Designing a nanobody against killer cell lectin-like receptor subfamily F member 1

An acidic protein surface poses a chemical problem: its carboxylates are well solvated, and a binder that covers them must replace the water it displaces. This site on killer cell lectin-like receptor subfamily F member 1, from birds (Neognathae), mixes such groups with aromatic and aliphatic side chains. All structures and effects on binding described here are predicted by computation, and none is measured in a laboratory.

The target sequence is: PVGCKLCPQDWQLHGGRCYWLSKESGNWTRGRKSCKDQGSELVVLKNETEMENVESVTGRISQSVWVGLRSRQKEWTWVDDTPYDPHRFGVLQEPDKGFCGTLKGKSLEVDGCDSDHKWVCQKAPFQLSSPTVGKLG

The starting nanobody is: QVQLVEYGGGSVQAGGYLRLSCVASGSVSSLYYVGWYRQAPGKERELVASIYSDGRTNYADSVKGRFTISRDNAKNTVYLQMNSLKPEDTAVYYCAAILSRRVAKRYWGQGTQVTVSS

Numbering is sequential along each chain and follows no antibody scheme. Each candidate carries one nanobody mutation and is compared with the template, the best design so far. Initially, the nanobody's CDR3 loop lies against target Trp76, Pro95, Asp96, Phe99 and Glu109 to Asp111, while CDR1, CDR2 and the framework meet target Asp111 and Asp114 to Asp116.

Mutating tyrosine 32 to phenylalanine, in CDR1, is predicted to impair binding. Tyr32 rests against target Asp111 and hydrogen-bonds to it, whereas phenylalanine only grazes target Val110 and Asp111. The missing hydroxyl is a plausible cause, although other contacts also shift, and binder Tyr37 loses its hydrogen bond to target Asp114.

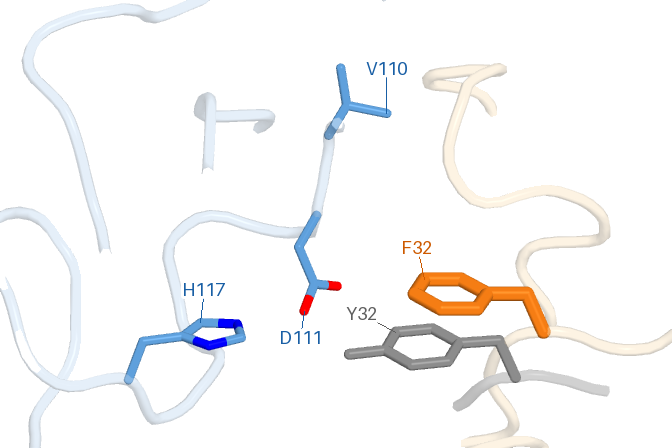
Tyrosine 32 to phenylalanine near target Val110, Asp111 and His117, with the old side chain gray, the new one orange and target residues blue. In every panel, a dashed line is a polar contact in that particular model; some don't hold up in repeat predictions, and the text doesn't count them.

Changing arginine 106 to asparagine, in CDR3, is predicted to impair binding greatly. Arg106 lies against target Phe99, forms a salt bridge with target Asp114 and hydrogen-bonds through its backbone to target Asp96. The candidate cannot be placed reliably on the target, perhaps because asparagine has neither the reach nor the charge of arginine.

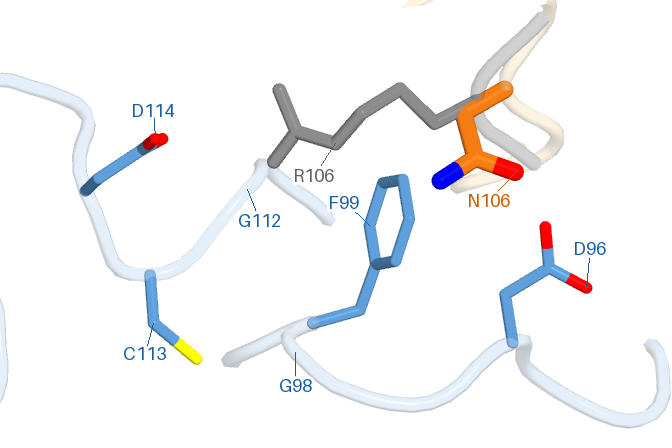
Arginine 106 to asparagine, overlaid on the template's pose near target Asp96, Phe99 and Asp114.

In CDR2, asparagine 58 to glutamate sharply impairs predicted binding. Asn58 sits against target Asp116, and the mutant has no dependable binding geometry. A new negative charge beside this acidic loop would probably be repelled.

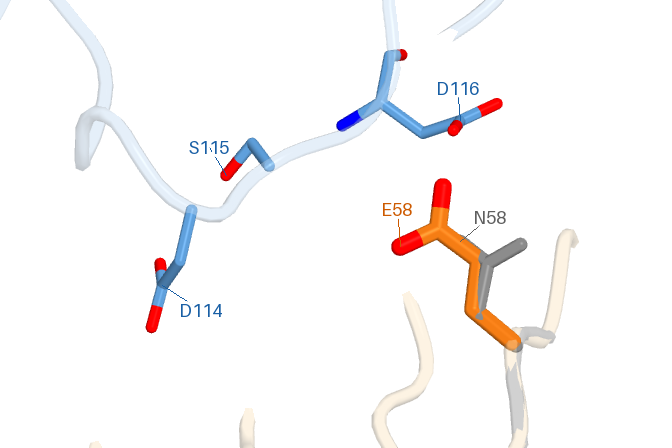
Asparagine 58 to glutamate, overlaid on the template's pose near target Asp114, Ser115 and Asp116.

Lysine 105 to tyrosine, in CDR3, is predicted to impair binding severely. Lys105 lies against target Asp96, where its positive charge may help even without a salt bridge. Tyrosine removes that charge and adds bulk, and the modelled complex becomes uncertain.

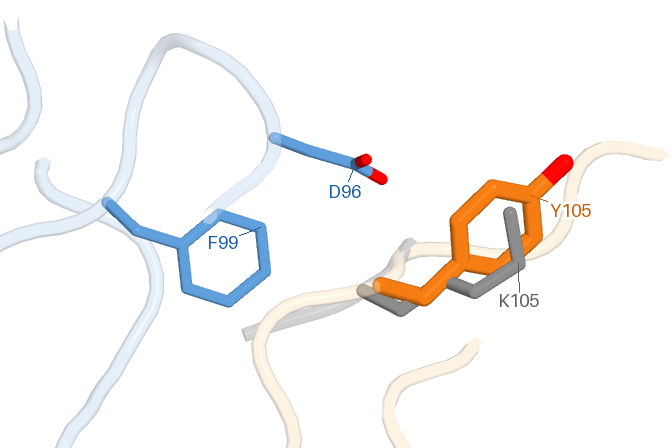
Lysine 105 to tyrosine, overlaid on the template's pose near target Asp96 and Phe99.

With arginine 101 to lysine, also in CDR3, predicted binding is greatly impaired. Lysine keeps the salt bridge to target Glu109 and the backbone pairing with target Val110. It loses arginine's hydrogen bonds to target Ser64, Thr102 and the Val110 backbone, and its contact with target Asp111. Charge alone seems insufficient: arginine's flat guanidinium group can engage more widely spaced partners than lysine's amine.

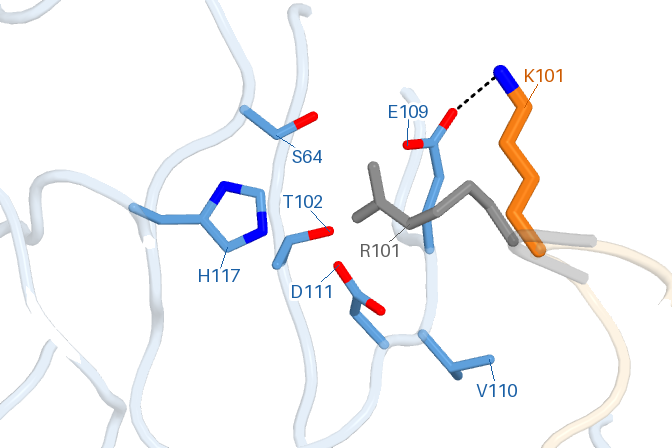
Arginine 101 to lysine among target Ser64, Thr102, Glu109, Val110 and Asp111.

Tyrosine 32 to aspartate is predicted to impair binding strongly. The hydrogen bond and packing with target Asp111 disappear, and Asp32 finds no lasting partner. Among other shifts, binder Arg101 loses its salt bridge to target Glu109, so the damage may extend beyond the mutated position.

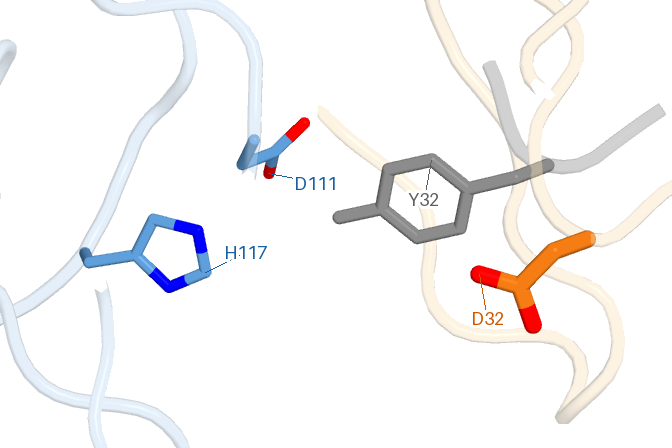
Tyrosine 32 to aspartate near target Asp111 and His117.

The candidate carrying lysine 105 to leucine is expected to bind far more weakly. It yields no trustworthy arrangement with the target. Leucine offers hydrocarbon without an amine, so this result, like that for tyrosine, suggests that positive charge matters beside target Asp96.

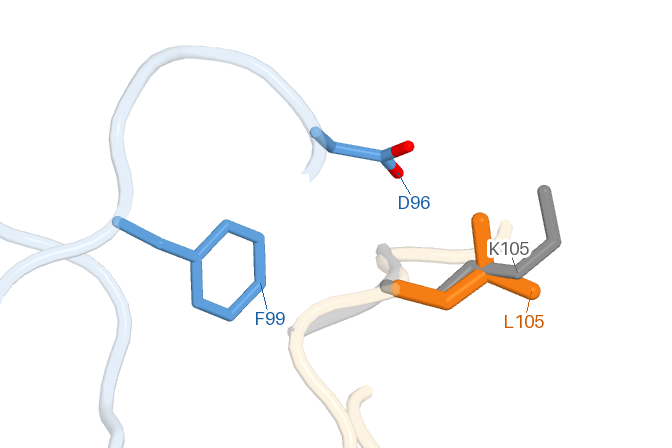
Lysine 105 to leucine, overlaid on the template's pose near target Asp96 and Phe99.

Mutating arginine 106 to tyrosine greatly impairs predicted binding. A ring might in principle stack on target Phe99, but it cannot reproduce the salt bridge to target Asp114, and no reliable complex emerges.

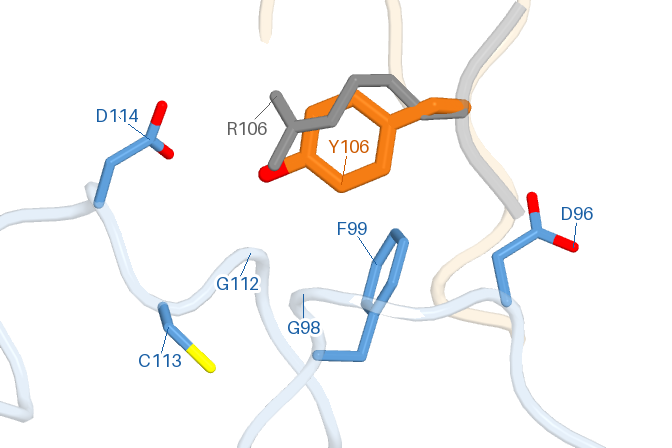
Arginine 106 to tyrosine, overlaid on the template's pose near target Asp96, Phe99 and Asp114.

Alanine 104 to glutamate, in CDR3, is predicted to impair binding severely. Ala104 nestles among target Trp76, Pro95, Phe99 and Val110, and its backbone pairs with that of target Asp96. The mutant's placement is unresolved, but burying a larger, charged group in this nonpolar pocket would probably be costly.

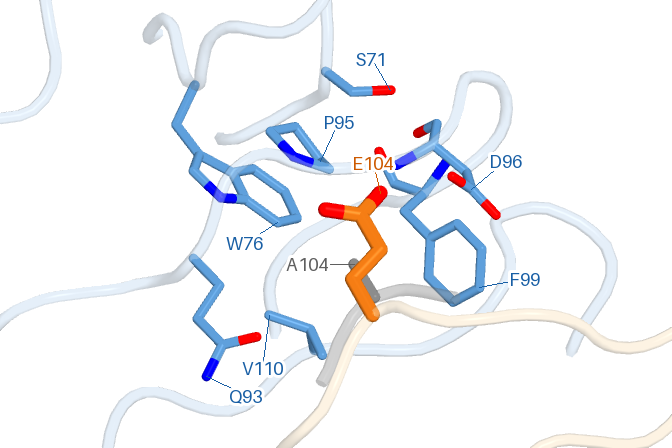
Alanine 104 to glutamate, overlaid on the template's pose among target Trp76, Pro95, Phe99 and Val110.

For alanine 104 to tyrosine, the prediction is again a large impairment. This candidate also lacks a well-defined position on the target. Because tyrosine is uncharged, the likeliest explanation shared with glutamate is that the pocket has little room beyond a methyl group.

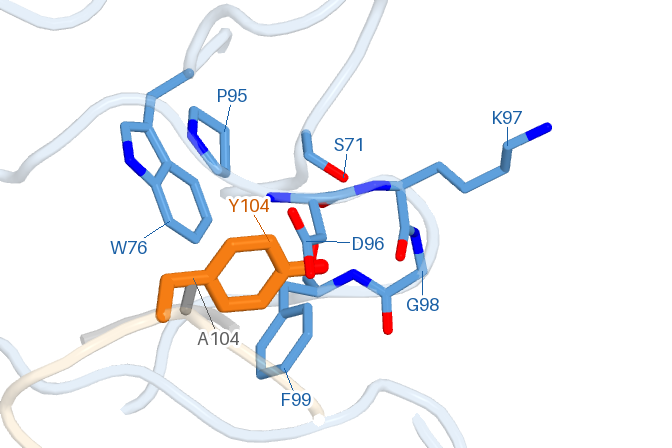
Alanine 104 to tyrosine, overlaid on the template's pose among target Trp76, Pro95, Asp96 and Phe99.

Changing arginine 106 to phenylalanine is predicted to impair binding greatly. Its contacts cannot be assigned with confidence. As with tyrosine, a rigid, neutral ring seems a poor substitute for a flexible chain that passes target Phe99 and delivers a charge to target Asp114.

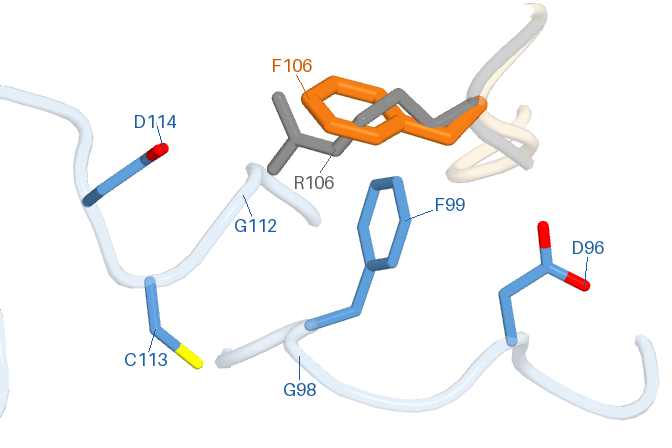
Arginine 106 to phenylalanine, overlaid on the template's pose near target Asp96, Phe99 and Asp114.

Tyrosine 33 to asparagine, in CDR1, is predicted to improve binding. Tyr33 only brushes target Asp114 and Ser115, and Asn33 makes no persistent contact, so the benefit appears indirect. Binder Asn58 gains a hydrogen bond to the target Asp114 backbone. Binder Tyr52 trades packing against target Ser115 for packing and a hydrogen bond with target Asp111, while binder Arg101 loses some hydrogen bonding. Removing the ring may let its neighbours settle more favorably. This candidate becomes the template.

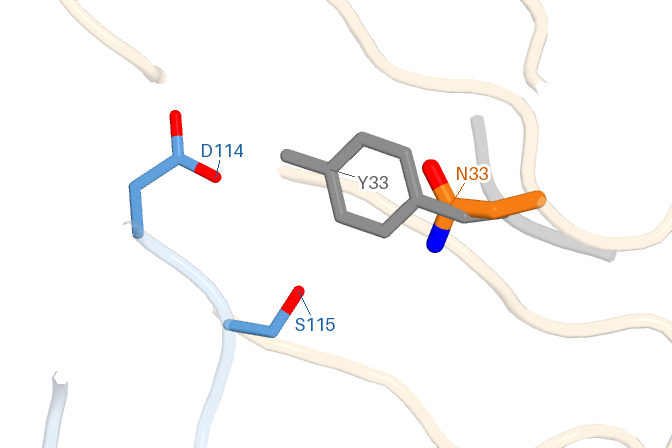
Tyrosine 33 to asparagine near target Asp114 and Ser115.

On this template, tyrosine 32 to glutamate leaves predicted binding about the same. Tyr32 now rests against target Asp111 without a hydrogen bond, and glutamate gives up that contact. Having less to lose may explain the contrast with aspartate on the earlier template. The mutation is not kept.

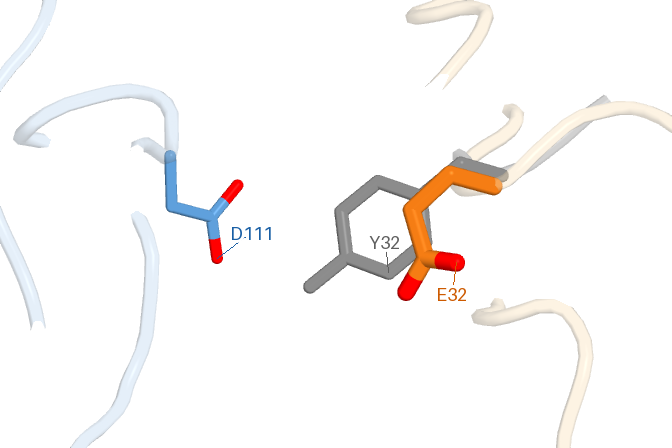
Tyrosine 32 to glutamate beside target Asp111.

Tyrosine 32 to tryptophan makes no appreciable difference to predicted binding. The larger ring only skims target Val110 and Asp111, again suggesting that tyrosine's packing contributes little in this setting. The template retains Tyr32.

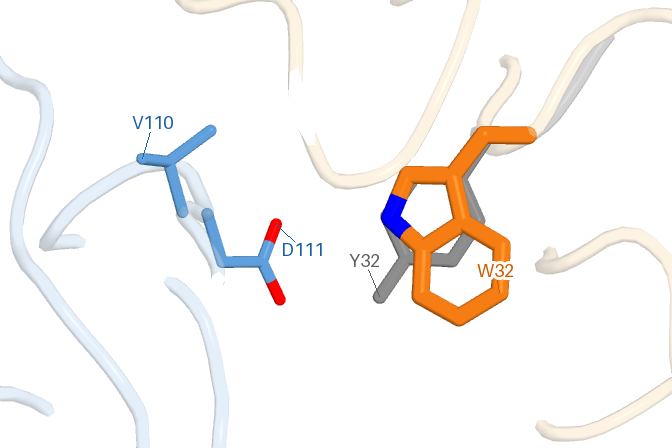
Tyrosine 32 to tryptophan near target Val110 and Asp111.

Arginine 106 to glutamate is predicted to impair binding drastically. The positive partner of target Asp114 becomes a negative one, and the nanobody no longer docks convincingly. Repulsion probably compounds the loss of the salt bridge.

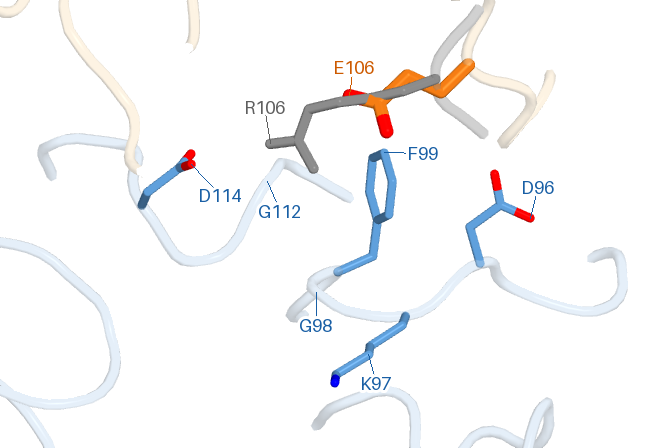
Arginine 106 to glutamate, overlaid on the template's pose near target Asp96, Phe99 and Asp114.

With arginine 106 to methionine, predicted binding is impaired. Methionine preserves the backbone hydrogen bond to target Asp96 and the packing against target Phe99, but target Asp114 loses both the salt bridge and its contacts with binder Tyr37. A flexible, neutral chain apparently does only part of arginine's job.

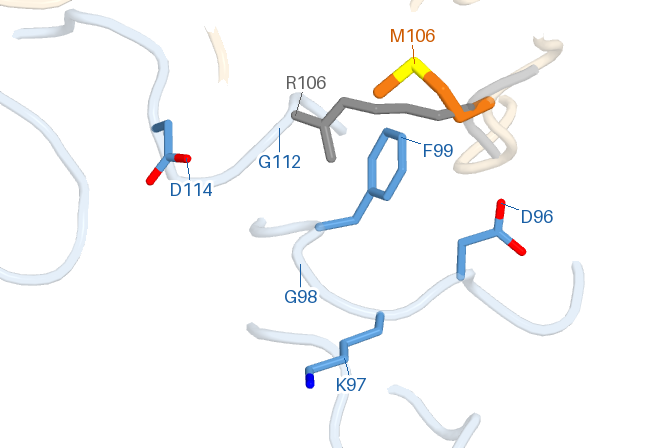
Arginine 106 to methionine near target Asp96, Phe99 and Asp114.

Mutating tyrosine 52 to arginine, in CDR2, is predicted to improve binding. Arginine gives up tyrosine's contacts with target Asp111, keeps a hydrogen bond to target Ser115 and adds others to target His117 and the Asp116 backbone. Binder Asn33 now hydrogen-bonds to target Asp111 and Ser115. This wider polar network probably helps, as may a positive charge near the aspartates. The mutation is carried forward.

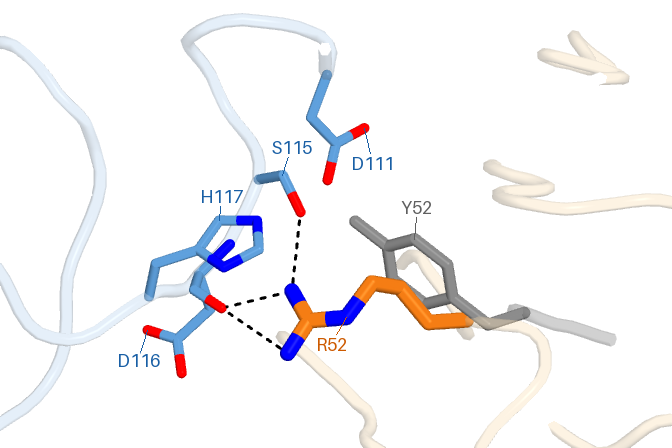
Tyrosine 52 to arginine among target Asp111, Ser115, Asp116 and His117.

The best design overall combines tyrosine 33 to asparagine with tyrosine 52 to arginine. It is predicted to bind far better than the starting nanobody, and its interface is modelled with confidence.

Its sequence is: QVQLVEYGGGSVQAGGYLRLSCVASGSVSSLYNVGWYRQAPGKERELVASIRSDGRTNYADSVKGRFTISRDNAKNTVYLQMNSLKPEDTAVYYCAAILSRRVAKRYWGQGTQVTVSS

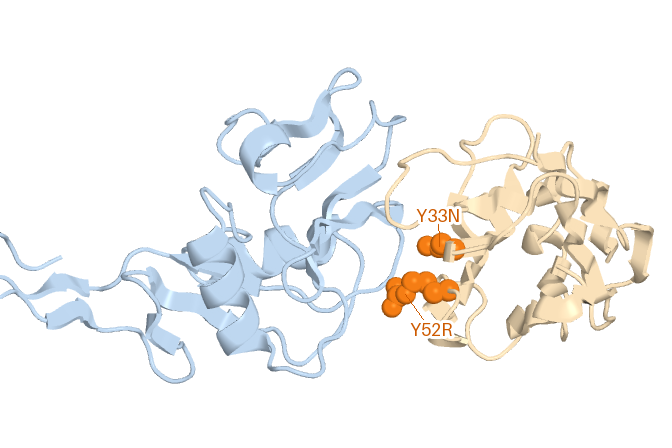
The whole final complex, with the target pale blue, the binder pale orange and the mutated side chains, Asn33 and Arg52, as orange spheres.

The predictions favor a CDR3 that fits a small side chain, Ala104, into the target's nonpolar pocket and flanks it with positive ones: Lys105 beside target Asp96, Arg106 spanning target Phe99 and Asp114, and Arg101 against target Glu109. Lysine does not substitute for Arg101 on the starting template, although the hydrogen bonds that distinguish them are absent from the best design, leaving the reason uncertain.

Around target Asp111 to His117, the predictions favor hydrogen-bond donors, supplied by binder Asn33, Tyr37, Arg52 and Asn58, with binder Arg56 forming a salt bridge to target Asp116. Binder position 32 appears tolerant once Asn33 is present. The changes to avoid in the binder are bulk at 104, loss of positive charge at 105 or 106, and acidic side chains at 58, 104 or 106.